Q: The target is a DUF4440 domain-containing protein: MTHADDDVNEAIAGELALLDPAVRASRARFEPLLDSEFVEVGSSGRRYTYEDMVAWLPDHEGGSPDNSPDGGPRYEPSSIEGVVLAPGLVHLTYETDFDGRRARRSSLWRRRSEETGWRMYYHQGTPVPSGAE

The starting binder is a nanobody: QVQLVESGGGSVQAGGSLRLSCAASGVTSSIIEIGWFRQAPGKQREFVAAIWSFSAPGYYADSVKGRFTITRDNAKNTMYLQMDSLKPEDTAVYYCNARTVNKNYRLYDYWGQGTQVTVSS

Predicted structure:
């Protein structure tokens, strides 16, 4: 396995973890996956920073803090592709289906050091309207 | 099938230490997270500590941060939890958990049988 393949696989693993409701419900688990300069643009066009996500996600915890499934819907990712754009920088593109709602997604993963590891630097999902395109 | 075997549980007095091990076998998919959860009688299972598959540092629940250290030996598919400065409230069954991903990007959780940790005052 080449170093570039390892980097893409590490970014994919982190992306899949952040799609998991159990991880998103636990600050201790999701916060280390976010870069300190993280930015996300939501479907409404609203911009969320690292600080916004850390404050917002725990407020929406309603389920179990462990890995047990709670019966809520899960993101179903597909067509994941990754490219190493530069040392320590991976671009992922993919599509999700979340309870019948489709979105095309783009993420940048950044490794600032071996000790911090890979962290999500940027994420944007664009909804795919029903019957469109 | 992925099998997880915990060891190292037991009884200690408050302030003492224990080291838990979790050995994984039967792995045919990538492990993306391996960690520990615990369940005290009458309580829900709660997250303790984990390591993601990439080289990020271990992550900890606030209640154990600074006292517990998780490490991973990838060559042996084994994870360790060093538990120092143990308190009676750490008494629980500790479960190893491994999360894998298959070729279709589906996540699967595997659980060990659990190992009892008892901390007496």
């Amino acid at each position: 396995m080449t170093h570039a393949d390892d980097d893409v696989n590490e970014a994919i693993a982190g992306e899949l973890a952040l799609l998991d409701p159990a991880v998103r419900a636990s600050r201790a688990r999701f916060e280390p996956l976010l870069d300190s300069e993280f930015v996300e643009v939501g479907s409404s066009g609203r911009r969320y920073t690292y600080e916004d996500m850390v404050a917002w996600l725990p407020d929406h915890e309603g389920g179990s803090p462990d890995n047990s499934p709670d019966g809520g819907p899960r993101y179903e990712p597909s067509s994941i592709e990754g490219v190493v754009l530069a040392p320590g920088l991976v671009h992922l593109t993919y599509e999700t289906d979340f309870d019948g709602r489709r979105a095309r997604r783009s993420s940048l993963w950044r490794r600032r050091s071996e000790e911090t590891g890979w962290r999500m630097y940027y994420h944007q999902g664009t909804p795919v309207p029903s019957g469109a395109e | 099938q992925v099998q997880l075997v915990e060891s190292g549980g037991g009884s200690v007095q408050a302030g003492g230490s224990l080291r838990l091990s979790c050995a994984a076998s039967g792995v045919t998919s990538s492990i993306i997270e391996i960690g520990w959860f615990r369940q005290a009688p009458g309580k829900q299972r709660e997250f303790v500590a984990a390591i993601w598959s990439f080289s990020a540092p271990g992550y900890y629940a606030d209640s154990v941060k600074g006292r517990f250290t998780i490490t991973r030996d990838n060559a042996k598919n084994t994870m360790y939890l060093q538990m120092d400065s143990l308190k009676p409230e750490d008494t629980a069954v500790y479960y190893c958990n491994a999360r894998t991903v298959n070729k279709n990007y589906r996540l699967y959780d595997y659980w060990g049988q659990g190992t009892q940790v008892t901390v007496s005052s």

Where do they meet?

A: With each chain numbered sequentially, the binder's CDR2 lies against target helices carrying Ala13, Ala17 and Leu33, while CDR3 reaches target Leu16, Asp20 and Ile80. All structures here are modeled, and every effect on binding is predicted rather than measured.

Q: What does Ser53Gly + Arg99Tyr do?

A: Predicted affinity falls sharply. Binder Ser53 has no steady contact, but Arg99 in CDR3 forms a salt bridge with target Asp20 and a hydrogen bond with target Asn67. The candidate cannot be placed reliably, and neither edit can be blamed alone.

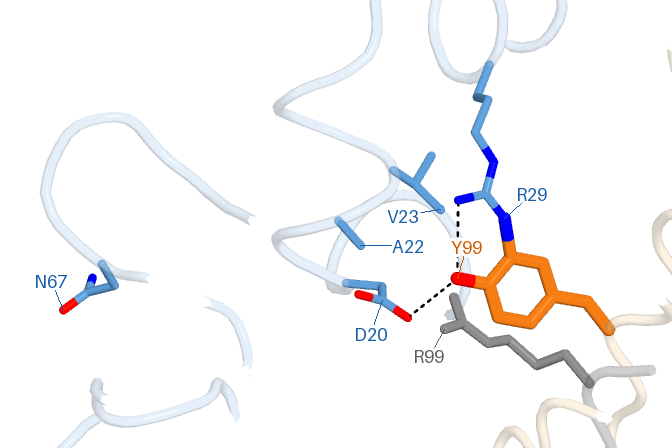
Arg99Tyr is shown with the old side chain gray, the new one orange, and target residues including Asp20, Arg29 and Asn67 blue. Each close-up shows one of several predicted models, with close polar atoms joined by dashes; the text counts only contacts that most of the models share.

Q: And Ile32Met + Trp52Gln + Ser53Met + Asp109Ser?

A: This is a far poorer predicted binder, with no dependable model of the complex. In the parent sequence, Ile32 touches target Ala13, Asp109 touches target Asn67, and Trp52 covers target Ala17, Val23 and Leu33. Polar glutamine probably suits that hydrophobic patch badly, though the other edits may contribute.

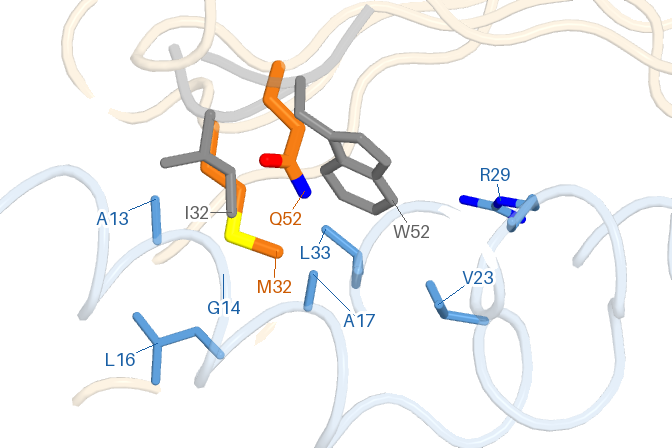
Trp52Gln and Ile32Met appear with target Ala13, Ala17, Val23 and Leu33.

Q: What about Tyr59Ser + Asn97Thr + Arg106Lys + Leu107Ile?

A: Predicted affinity is about unchanged, so the parent sequence stays. Binder position 59 trades packing against target Pro32 for a hydrogen bond to the target's Ala28 backbone, and binder Lys106 pairs with target Glu76. Binder positions 97 and 107 lose target Asn67 and Asp20, respectively. Gains and losses may cancel.

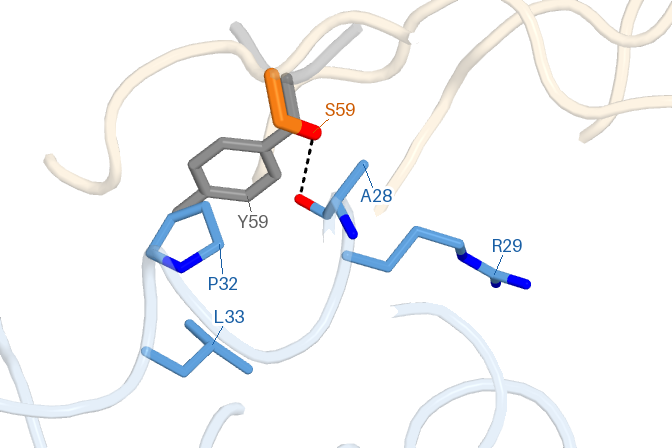
Tyr59Ser is drawn with target Ala28, Arg29 and Pro32.

Q: How does Tyr105Arg fare?

A: It is predicted to bind more weakly. The CDR3 tyrosine rests on target Leu16 and Ile80, whereas arginine touches target Ile12 instead. A flexible, charged side chain likely covers that nonpolar surface less well than a ring.

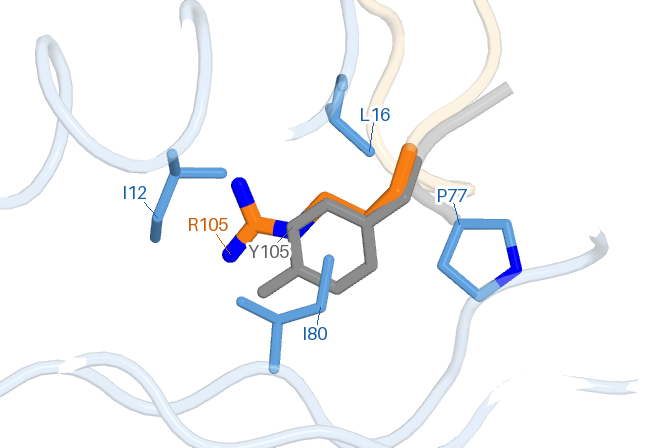
Tyr105Arg appears with target Ile12, Leu16 and Ile80.

Q: And Glu33Ser + Ala56Arg + Arg99Leu + Asp109Asn?

A: This candidate is a better predicted binder and becomes the parent sequence. Where alanine only grazed a target loop, binder Arg56 hydrogen-bonds to that loop's Glu114 backbone and lies against its Glu115. Binder positions 33 and 99 give up salt bridges to target Arg29 and Asp20, but Arg99Leu also removes a positive charge near target Arg29. Either the loop contact or reduced repulsion could help; no edit is isolated.

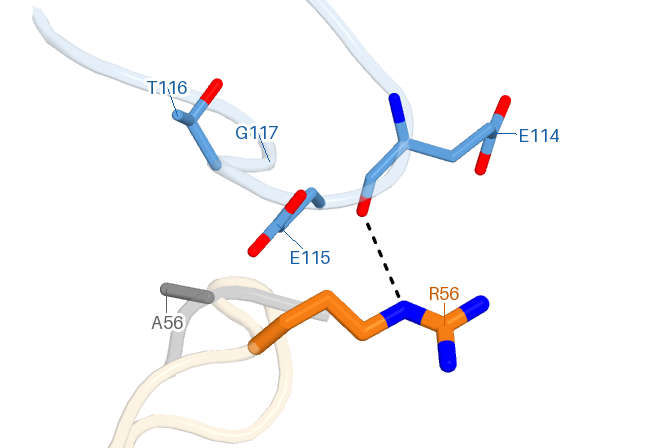
Ala56Arg is shown beside target Glu114, Glu115 and Thr116.

Q: What does Ile32Leu + Leu107Ile do?

A: The pair is predicted to destabilize the complex. Binder Leu32 keeps target Ala13 and adds target Ala17, while binder Ile107 retains target Leu16 and Asp20. These contacts do not explain the decline.

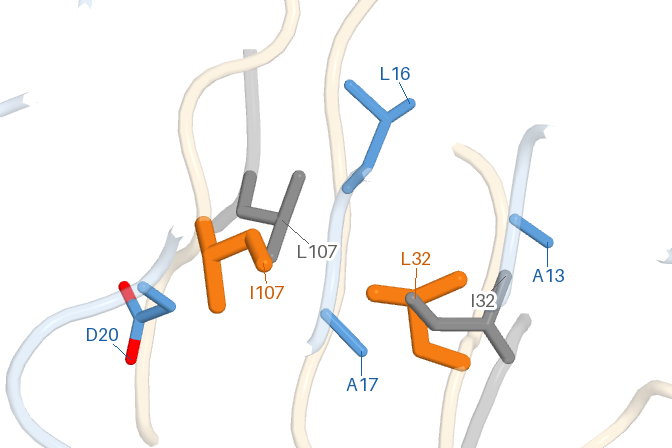
Leu107Ile and Ile32Leu appear with target Ala13, Leu16, Ala17 and Asp20.

Q: And Phe54Val?

A: Predicted affinity falls. Valine at this CDR2 position keeps the backbone hydrogen bond with target Trp118 and adds one to target Glu10, but no longer reaches target Ala13 or Leu33. It seems too small to fill the ring's space.

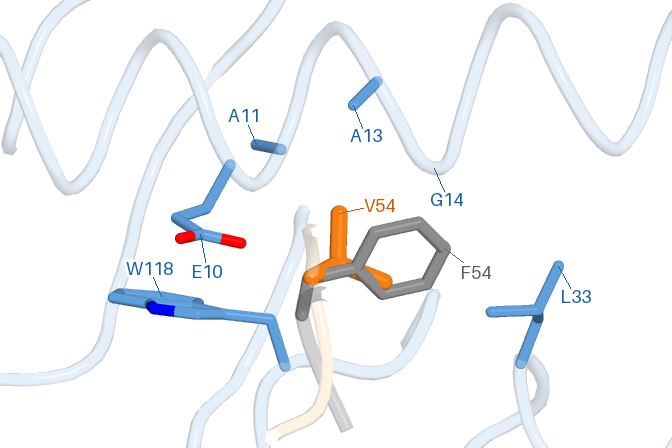
Phe54Val is drawn with target Glu10, Ala13, Leu33 and Trp118.

Q: What about Tyr59His + Val101Pro?

A: This candidate is predicted to bind more tightly, and both edits carry forward. Binder His59 keeps target Pro32 while shedding tyrosine's contacts with target Ala28 and Arg29. Binder position 101 only brushes target Leu16 either way. Proline might stiffen CDR3, but the contacts leave the gain unexplained.

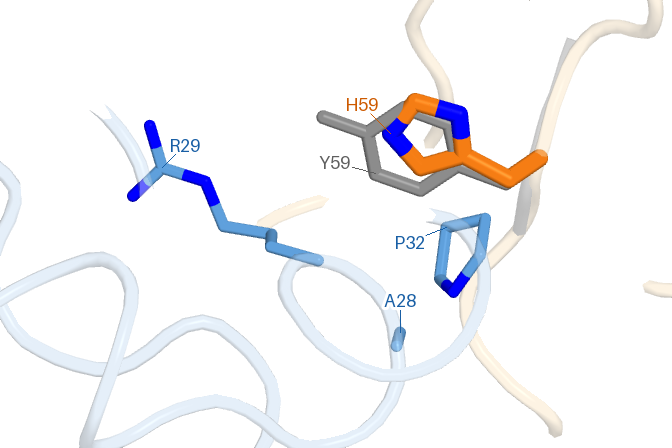
Tyr59His appears with target Ala28, Arg29 and Pro32.

Q: How does Ile32Leu + Leu99Ile + Leu107Arg + Asn109Asp fare?

A: It is expected to be a much weaker binder, and its placement is uncertain. In the parent sequence, positions 99 and 109 hardly touch the target, while Ile32 meets target Ala13 and Leu107 meets target Leu16 and Asp20. Those two packing positions are plausible sources of the loss.

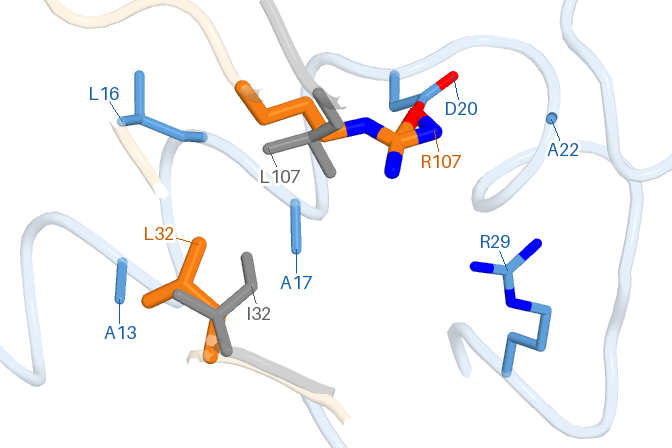
Leu107Arg and Ile32Leu are shown with target Ala13, Leu16 and Asp20.

Q: And Arg106Lys + Leu107Phe?

A: Predicted affinity falls steeply, leaving no trustworthy pose. Binder Arg106 lies against target Arg74 and forms a salt bridge with target Glu76. Lysine preserves the charge, so crowding by phenylalanine near target Leu16 and Asp20 is a reasonable suspicion.

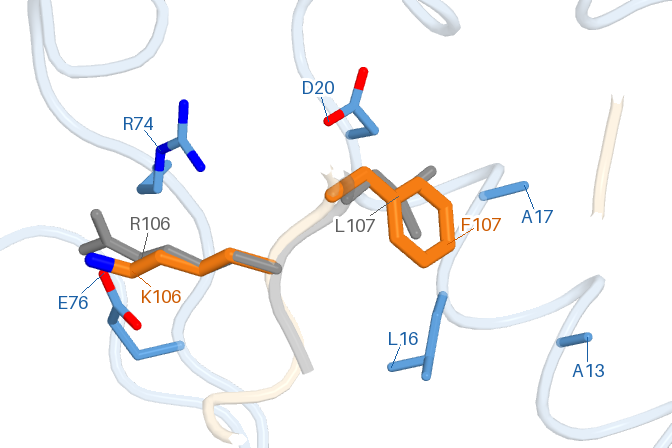
Leu107Phe and Arg106Lys appear with target Leu16, Asp20, Arg74 and Glu76.

Q: What does Trp52Ser do?

A: It is predicted to destabilize the complex severely. The tryptophan spans target Ala17, Val23, Arg29 and Leu33 and hydrogen-bonds to that arginine's backbone. With serine, no reliable arrangement emerges, probably because so small a side chain leaves this broad patch uncovered.

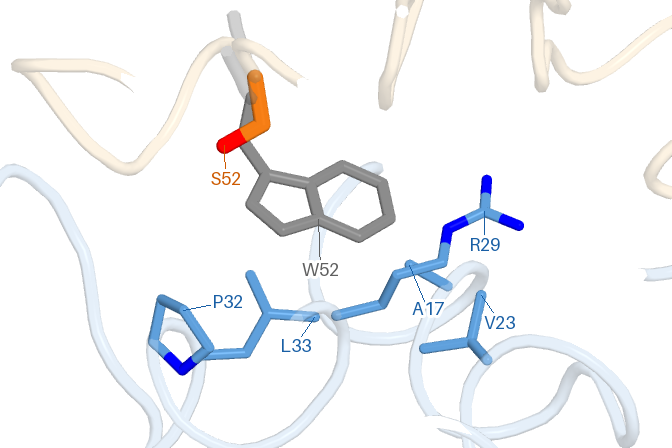
Trp52Ser is drawn with target Ala17, Val23, Arg29 and Leu33.

Q: What about Phe54Val in the current parent sequence?

A: Here it gives a far poorer predicted binder. The backbone hydrogen bond with target Trp118 survives, but packing against target Ala13, Gly14, Leu33 and Trp118 disappears. That suggests the ring's bulk matters beyond the backbone pairing.

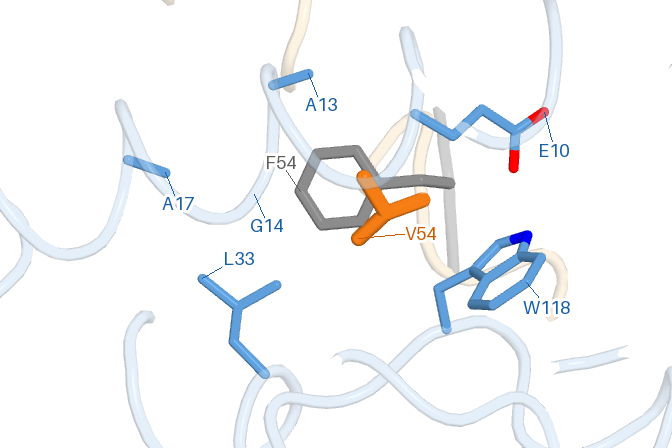
Phe54Val appears with target Ala13, Gly14, Leu33 and Trp118.

Q: And Tyr105Lys + Leu107Trp?

A: The candidate is predicted to bind far more weakly and has no credible pose. Binder Tyr105 covers target Leu16, Pro77 and Ile80, and binder Leu107 shares that leucine. Lysine brings charge to a nonpolar patch and tryptophan adds bulk; either could disrupt the fit.

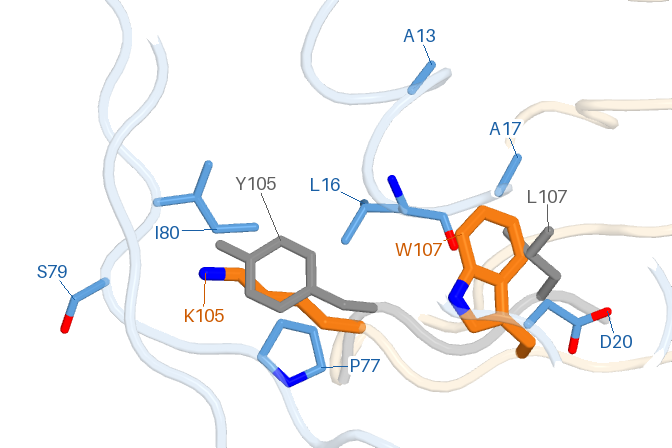
Leu107Trp and Tyr105Lys are shown with target Leu16, Asp20, Pro77 and Ile80.

Q: How does Ile32Leu fare alone?

A: Predicted affinity falls a long way. Both side chains at this CDR1 position touch target Ala13, so the contacts offer no explanation. Isoleucine branches closer to the backbone, which might help shape the loop.

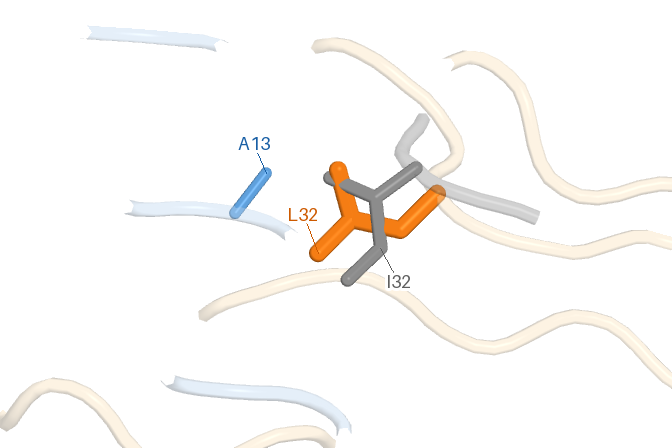
Ile32Leu is drawn beside target Ala13.

Q: And Pro57Glu?

A: Predicted affinity rises, and the edit joins the parent sequence. Proline touches only target Thr116. Glutamate keeps that contact, forms a salt bridge with target Arg119, and adds packing and a backbone hydrogen bond with target Glu115. Binder Ser55 and Arg56 also gain hydrogen bonds to that residue's backbone. The benefit plausibly comes from both the charge and a backbone NH, which proline lacks.

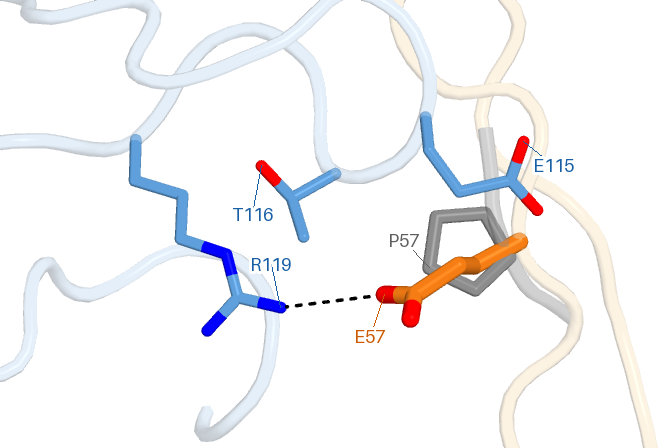
Pro57Glu appears with target Glu115, Thr116 and Arg119.

Q: What about Ser53Tyr + Leu99Trp + Tyr105Phe + Leu107Phe?

A: This is expected to be a far weaker binder. Binder Tyr53 finds no steady partner, Phe105 keeps tyrosine's contacts, and Phe107 exchanges target Asp20 for target Ala17. Binder Trp99 gains target Ala17, Asp20, Val23 and Arg29. The extra bulk may strain the fit despite adding contacts, but the cause is unresolved.

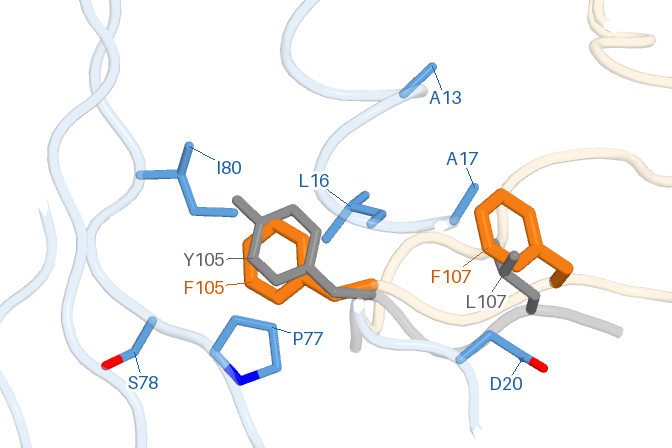
Tyr105Phe and Leu107Phe are shown with target Leu16, Ala17, Pro77 and Ile80.

Q: And Arg106Lys alone?

A: Predicted affinity holds about level, and the parent sequence is kept. Lysine loses arginine's salt bridge with target Glu76, but also leaves the like-charged target Arg74, so the effects may offset. This points to Leu107Phe as the likelier problem in Arg106Lys + Leu107Phe.

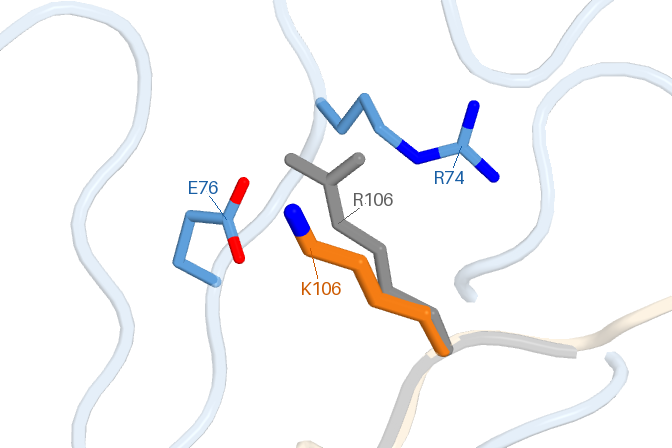
Arg106Lys appears with target Arg74 and Glu76.

Q: Which design comes out best?

A: The one carrying Glu33Ser + Ala56Arg + Pro57Glu + Tyr59His + Arg99Leu + Val101Pro + Asp109Asn. It is a far better predicted binder than the start, with a confidently modeled interface.

Its sequence is: QVQLVESGGGSVQAGGSLRLSCAASGVTSSIISIGWFRQAPGKQREFVAAIWSFSREGHYADSVKGRFTITRDNAKNTMYLQMDSLKPEDTAVYYCNALTPNKNYRLYNYWGQGTQVTVSS

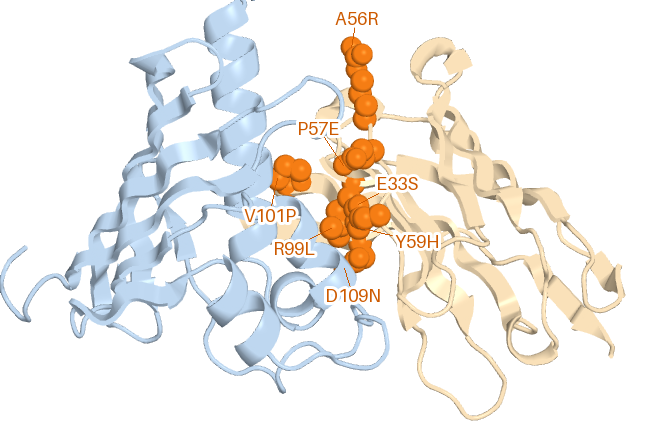
The whole complex shows the target pale blue, the binder pale orange, and side chains that differ from the start as orange spheres.

Q: What does this target want from a binder?

A: The predictions favor large aromatics, binder Trp52 and Phe54, against the target helices, and binder Glu57 pairing with target Arg119 and the target's Glu115 backbone. Binder Arg56 complements the same acidic loop, though its benefit, like that of His59 and Pro101, appears only in combination. They also favor binder Ile32 beside target Ala13, and binder Tyr105 and Leu107 around target Leu16.

On the binder, the predictions argue against shrinking positions 52 or 54, putting positive charge at 105, or using leucine at 32. Every candidate with an aromatic or arginine at 107 is a much poorer predicted binder, though always alongside other edits, while position 106 tolerates lysine.